# A nanobody on the sheet face of CyaY

The surface this nanobody covers is a stretch of β-sheet, with its adjoining loops and part of the N-terminal helix, on the bacterial iron-sulfur cluster assembly protein CyaY. All structures here, and every verdict on whether binding rises, falls or holds, are computed rather than measured.

The target sequence is: MDQHEFMQLADQCLARAAAWLEQLDPDEVDYLTGDGVLTMEFGDGSRFVLSRQSATSQIWLAASAAGLHYTYDAASRQWLDDKHGDQLFSRLNKLVADKLGHPVAQ

The starting nanobody is: QVQLVESGGGLVQAGGSLRLSCAASGFIGKIKVTGWYRQAPGKEREFVAAIILIVDITYYADSVKGRFTISRDNAKNTVYLQMNSLKPEDTAVYYCAVEASSRYYDYDENLYWGQGTQVTVSS

Structure prediction before any mutation:
Amino acid sequence: MDQHEFMQLADQCLARAAAWLEQLDPDEVDYLTGDGVLTMEFGDGSRFVLSRQSATSQIWLAASAAGLHYTYDAASRQWLDDKHGDQLFSRLNKLVADKLGHPVAQ
Amino acid sequence: QVQLVESGGGLVQAGGSLRLSCAASGFIGKIKVTGWYRQAPGKEREFVAAIILIVDITYYADSVKGRFTISRDNAKNTVYLQMNSLKPEDTAVYYCAVEASSRYYDYDENLYWGQGTQVTVSS
């Protein structure tokens, strides 16, 4: 994957995450985007951060103490975790639901 | 001209420490991300540590977590990698990489690599 294609797919990924977060209650989780970074802010002052990383052609997620790395899989058209093969949006949904203490829309 | 200069590499015994520096100069746009990567002979380059500057978030590879610390000095436009408890398997050429935007176009982001600095850890 060349860098131009990566940047387009990565920015689409961040936009998809933002669109999903827009469906949620902003009093429970709010978000900011910019400069290839999407920051989720929770009521307790904690943050999850989703960012593109051109050096590795990955999307990185910092959530609690974990740093997770996702590579785009063209066959499935999903961002998959290198170690476990988890889909980014499935994992992100679970992490936010766990943080909020209740299920959230997908 | 945009330049990245790594320094601080060398030969060290196992258990020792080194501090790498990545000094950035000539950037017109905002530096967004600085990371450290390493490549051992016959292996692919691998991620070591990175800092996302606008949110001040750091990441570490599992193999270095607890031993390496990435930090920055904003006044000097320099990022450091403090490497403690070094092991022979840390032997590699270490590269810094910088992602920076042009102040005119955000989508005109560029990825810059340093020339690399050799770290050799003897047993």

Nanobody residues are numbered sequentially, not by an antibody scheme. At the outset, the binder's CDR2 lies across the sheet, CDR1 meets target Asp35, and CDR3 rests against the loop carrying target Ser54 and Ala55. Each step makes a replacement in the running best, initially the starting design.

## CDR2 and the sheet

In terms of binding, is the Val55Leu variant an improvement or a regression over the running best?

A large predicted regression. Binder Val55, in CDR2, rests on target Val37 and makes a backbone hydrogen bond to target Arg47. With leucine, the complex cannot be modelled reliably. The longer side chain may fit poorly, but there are no new contacts to confirm this.

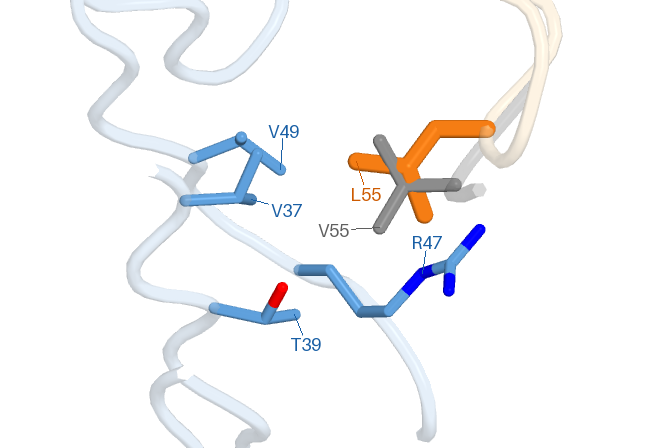
Val55Leu, with the old side chain in gray, the new one in orange, and target Val37, Thr39, Arg47 and Val49 in blue. Dashes in these pictures mark polar contacts in a single prediction; the text counts only contacts that most of the models share.

In which direction does Tyr59Ile shift affinity for the target?

Downward; predicted affinity drops. Binder Tyr59 lies against target Trp60, Ala62 and Gly67 and hydrogen bonds to the Ala62 backbone. The isoleucine variant has no trustworthy placement, perhaps because its side chain cannot supply a hydrogen bond.

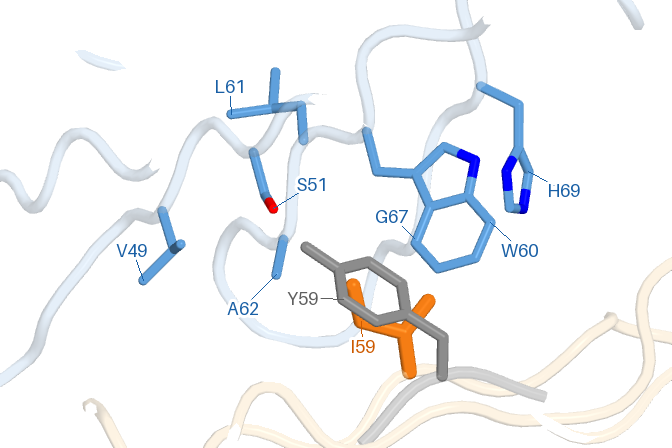
Tyr59Ile beside target Trp60, Ala62, Gly67 and His69.

Would swapping the running best for the Val55Ile variant improve the binder?

No, a setback is predicted. Isoleucine keeps valine's branching and adds just one carbon, yet the arrangement against target Val37 and Arg47 gives way to an uncertain model. This suggests little spare room.

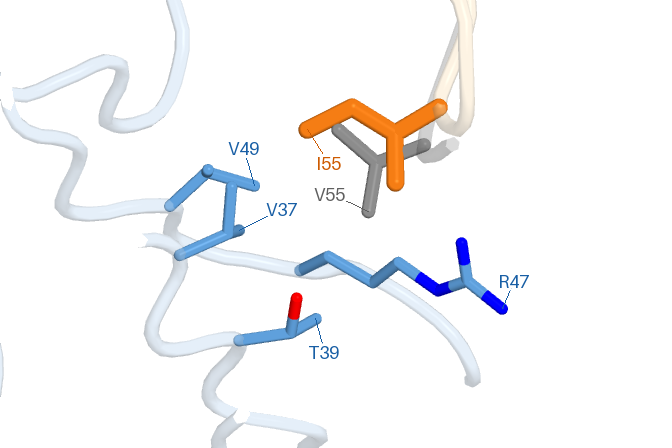
Val55Ile near target Val37, Thr39, Arg47 and Val49.

Is Tyr59Asp an improvement or a regression in binding?

A predicted improvement, and it is carried forward. Aspartate gives up tyrosine's contacts with target Ala62 and Gly67, stays against Trp60, and forms a hydrogen bond to His69. Binder Ile57 now reaches target Ala62 too. A carboxylate is a good partner for histidine, and the shorter side chain may leave room for its neighbour to settle.

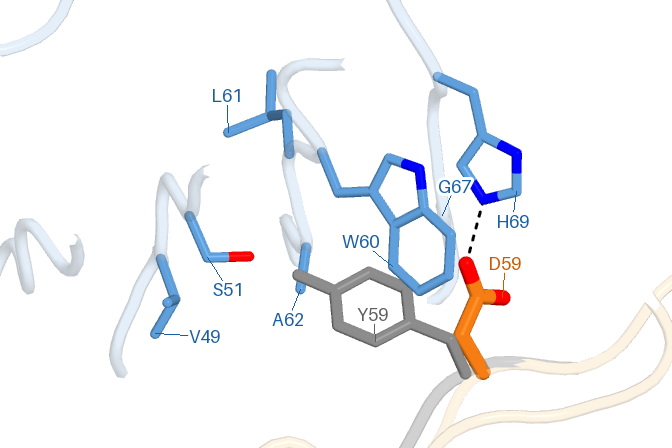
Tyr59Asp beside target Trp60, Ala62, Gly67 and His69.

## The target's Ser54 loop and Trp60 patch

Which way does Leu111Arg move affinity?

Sharply downward, by prediction. Binder Leu111, in CDR3, nestles against target Ser54 and Ala55, whereas the arginine variant finds no dependable binding position. These small, uncharged residues probably offer little to a long, charged side chain.

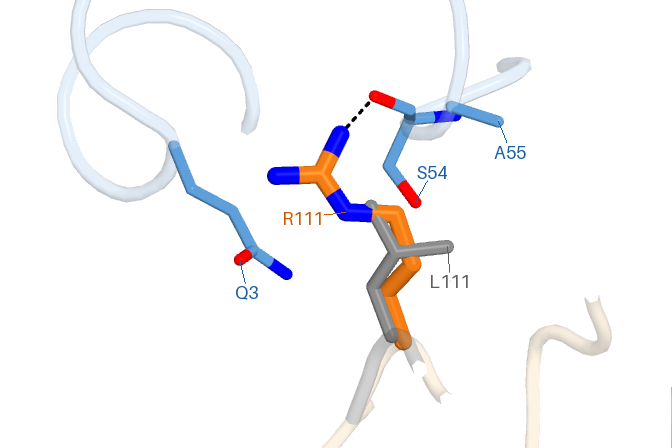
Leu111Arg with target Gln3, Ser54 and Ala55.

Would adopting Asp59Ser improve on the running best?

No, it is a computed setback. Serine still touches target Trp60 but loses the hydrogen bond to His69, and binder Ile57 parts from target Ala62. Being small and polar is apparently not enough.

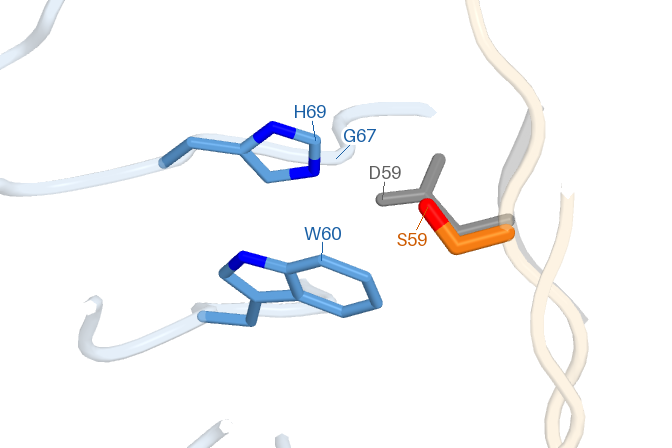
Asp59Ser with target Trp60, Gly67 and His69.

For binding, does Ile57Phe bring an improvement or a regression?

A modelled regression. Binder Ile57 touches target Val49 and Ala62. Phenylalanine keeps only Ala62, while binder Val55 takes up the contact with Val49. In this design, a flat ring may suit the space less well than a branched chain.

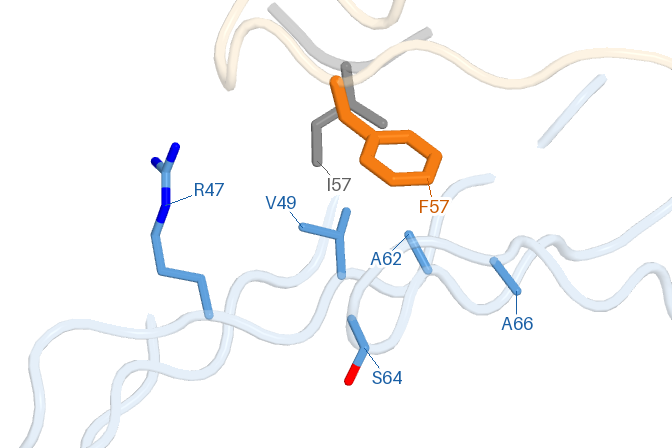
Ile57Phe among target Arg47, Val49, Ala62, Ser64 and Ala66.

In which direction does Asp59Leu shift affinity?

Downward; affinity is expected to fall a long way. Leucine loses aspartate's contacts with target Trp60 and His69 and only grazes Ala62 and Gly67. The two side chains are similar in shape, which points to the lost polar group as the likely cause.

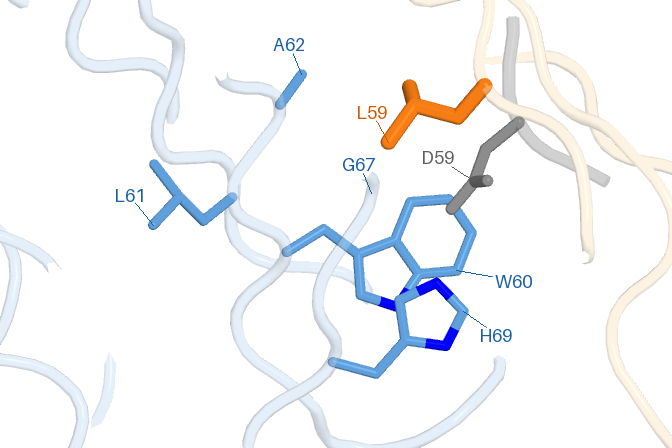
Asp59Leu beside target Trp60, Ala62, Gly67 and His69.

Would the Asp59Ala variant serve better than the running best?

No, a major setback is predicted. Alanine's methyl group cannot reproduce the hydrogen bond to target His69 and offers less surface to Trp60. No reliable complex emerges, so the explanation rests on chemistry alone.

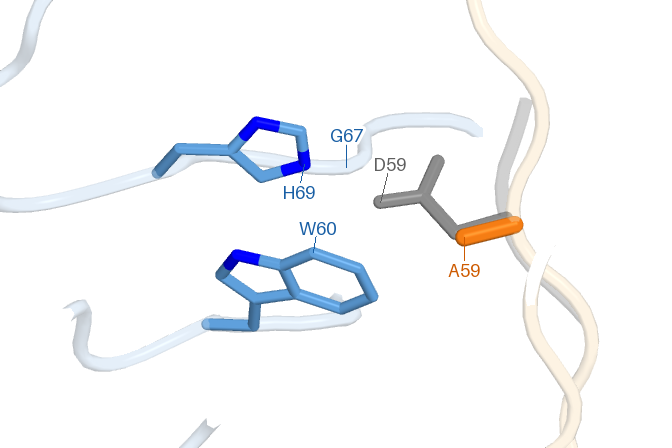
Asp59Ala with target Trp60, Gly67 and His69.

Is Leu111Met an improvement or a regression over the running best?

A large regression in computed binding. Methionine is hydrophobic like the leucine that sits on target Ser54 and Ala55, but the variant cannot be placed with confidence. Leucine's branched shape may matter as well as its nonpolar character.

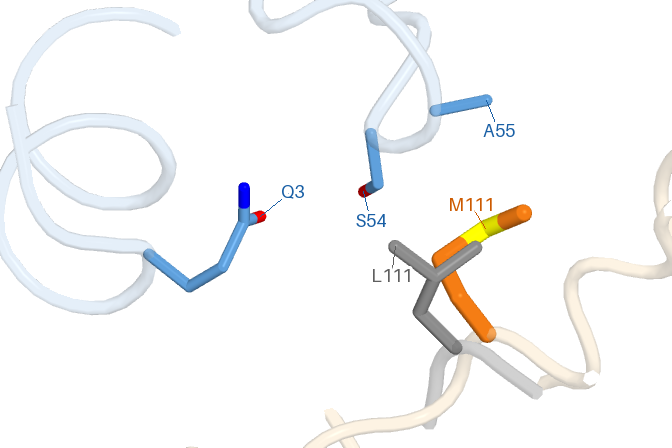
Leu111Met near target Gln3, Ser54 and Ala55.

Which way does affinity move with Leu111Ile?

Downward in the prediction. Isoleucine keeps target Ser54 but trades Ala55 for Gln3. Binder Trp113 also loses target Ala55, and binder Ile57 loses target Ala62, although binder Val55 regains a contact with target Val37. Moving the branch point seems to disturb the fit well beyond this loop.

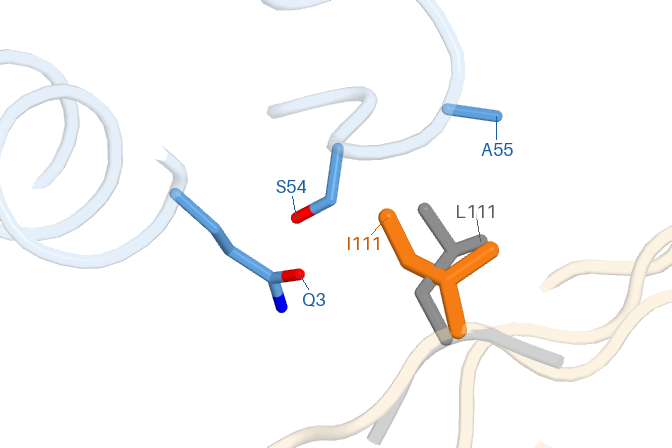
Leu111Ile near target Gln3, Ser54 and Ala55.

## The strands around target Val37 and Ser51, and their surroundings

Would exchanging the running best for the Val55Arg variant improve binding?

No, the predicted setback is severe. In the running best, binder Val55 meets the target only through its backbone hydrogen bond to Arg47. With arginine, no credible complex is found. Extra bulk would fit the leucine and isoleucine results, and repulsion from target Arg47 may add to it.

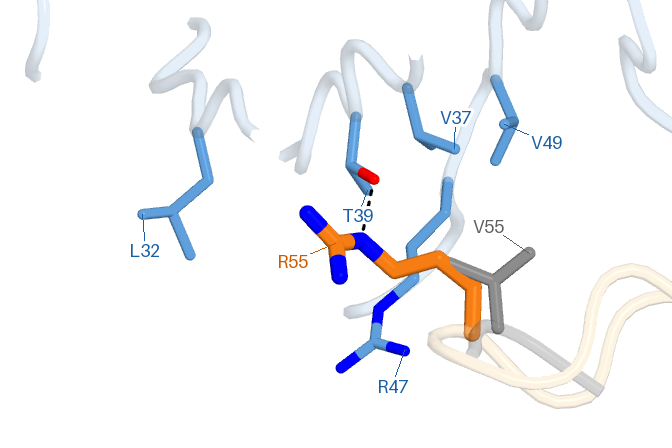
Val55Arg among target Leu32, Val37, Thr39, Arg47 and Val49.

In terms of binding, is Lys32Arg an improvement or a regression?

A computed improvement, and it joins Asp59 in the running best. Binder Lys32, in CDR1, touches target Asp35, forming a salt bridge with it and a hydrogen bond to its backbone. Arginine gives up the salt bridge, but lies against target Asp35, Gly36 and Arg52, hydrogen bonding to their backbones and to Ser51.

In CDR3, binder Ser101 and Ser102 gain hydrogen bonds to target Asp35, and Ser102 also bonds to target Arg52. The positive charge of Arg52 is nearby both before and after, so the gain plausibly comes from the wider network that arginine's guanidinium group supports.

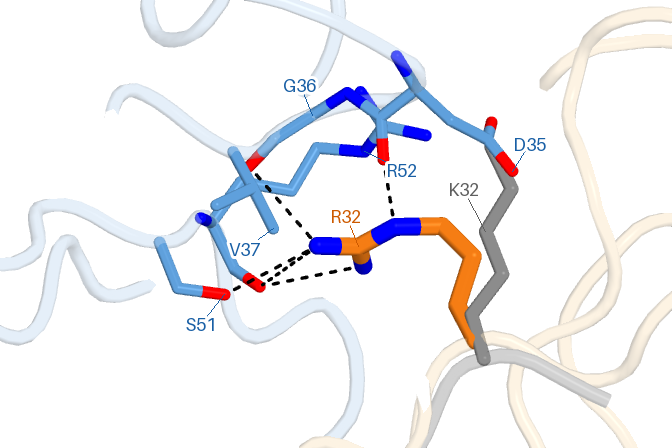
Lys32Arg with target Asp35, Gly36, Val37, Ser51 and Arg52.

With binder Arg32 in place, in which direction does Ile57Phe shift affinity?

Neither direction; predicted affinity is about the same, and isoleucine stays. The ring again loses target Val49 and keeps Ala62, but now also reaches Gly67. Binder Asp59 gains contact with target Ala66 and a hydrogen bond to the Gly67 backbone. These additions may offset the loss, so a replacement's effect can depend on the design that carries it.

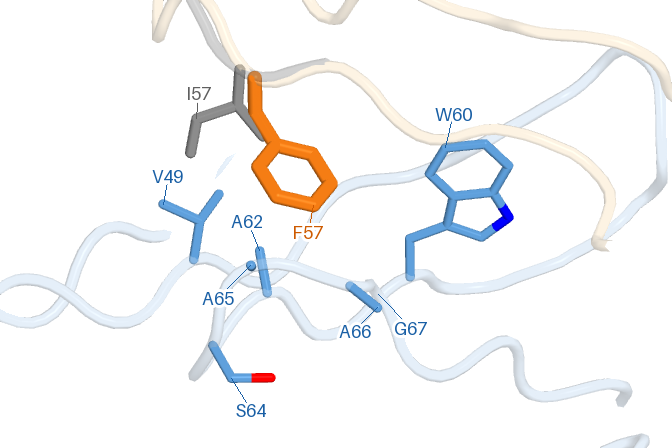
Ile57Phe among target Val49, Ala62, Ala66 and Gly67.

Would switching to the Leu111Phe variant improve the binder?

No, it is a large modelled setback. Phenylalanine touches target Ser54 and Ala55 just as leucine does, so the local contacts do not explain the drop. Elsewhere, binder Asn110 loses its hydrogen bond to target Gln3 and binder Ile57 leaves target Ala62, suggesting that the ring nudges the nanobody out of position.

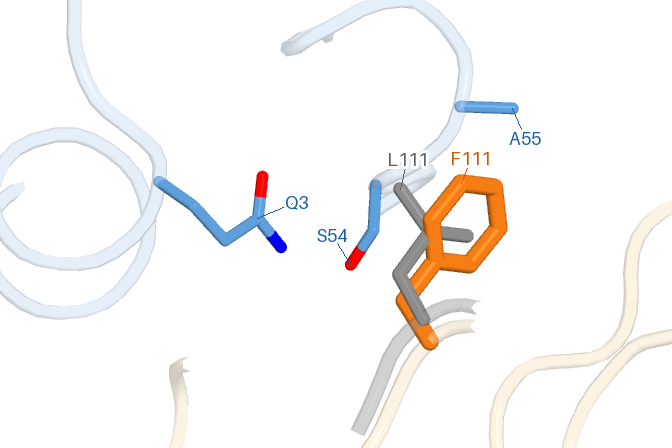
Leu111Phe with target Gln3, Ser54 and Ala55.

Is Ile52Arg an improvement or a regression in binding?

A steep predicted regression. Binder Ile52, in CDR2, sits against target Ser51, and the arginine variant yields no convincing complex. A long, positive side chain may be hard to accommodate near target Arg52 and binder Arg32.

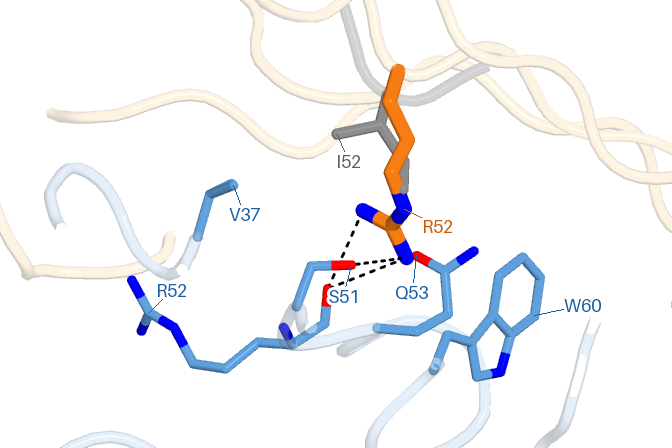
Ile52Arg among target Val37, Ser51, Arg52, Gln53 and Trp60.

## The whole interface

The overall best design is Lys32Arg/Tyr59Asp. Its predicted binding is far better than that of the start, and its interface is modelled with confidence.

Its sequence is: QVQLVESGGGLVQAGGSLRLSCAASGFIGKIRVTGWYRQAPGKEREFVAAIILIVDITDYADSVKGRFTISRDNAKNTVYLQMNSLKPEDTAVYYCAVEASSRYYDYDENLYWGQGTQVTVSS

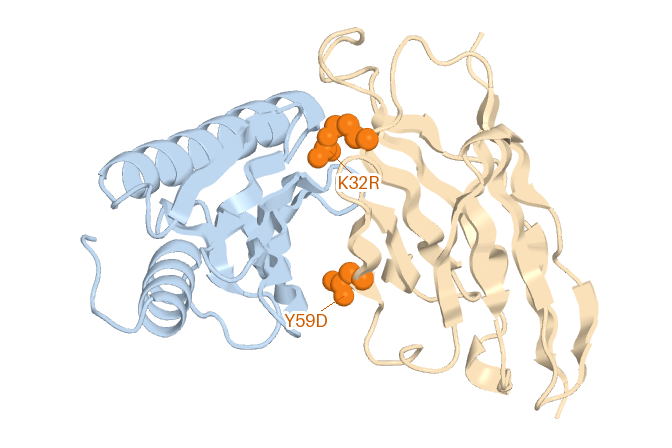
The final complex, with the target in pale blue, the binder in pale orange, and the side chains changed by Lys32Arg/Tyr59Asp as orange spheres.

The predictions favor well-placed hydrogen bonds at binder positions 32 and 59. Arginine at 32 engages the target's backbone around Asp35, Gly36 and Arg52, while aspartate at 59 lies on target Trp60 and bonds to His69. Serine and aliphatic side chains at 59 are best avoided.

They also favor compact, branched hydrophobic residues in the binder: Ile52 against target Ser51, Val55 beside target Arg47, Ile57 over target Val49 and Ala62, and Leu111 on target Ser54 and Ala55. Phenylalanine at 57 at best breaks even. Larger side chains at 55, arginine at 52, 55 or 111, and even close relatives of leucine at 111 all lower predicted binding.

Around these positions, the model puts binder Phe47 on target Trp60 and His69, binder Tyr37 and Trp113 on target Ala55, and binder Tyr107 along the N-terminal helix. Binder Asp62 and Glu99 form salt bridges with target Lys83 and Arg52, respectively. These aromatic and acidic residues appear to support the interface, though no step tests them.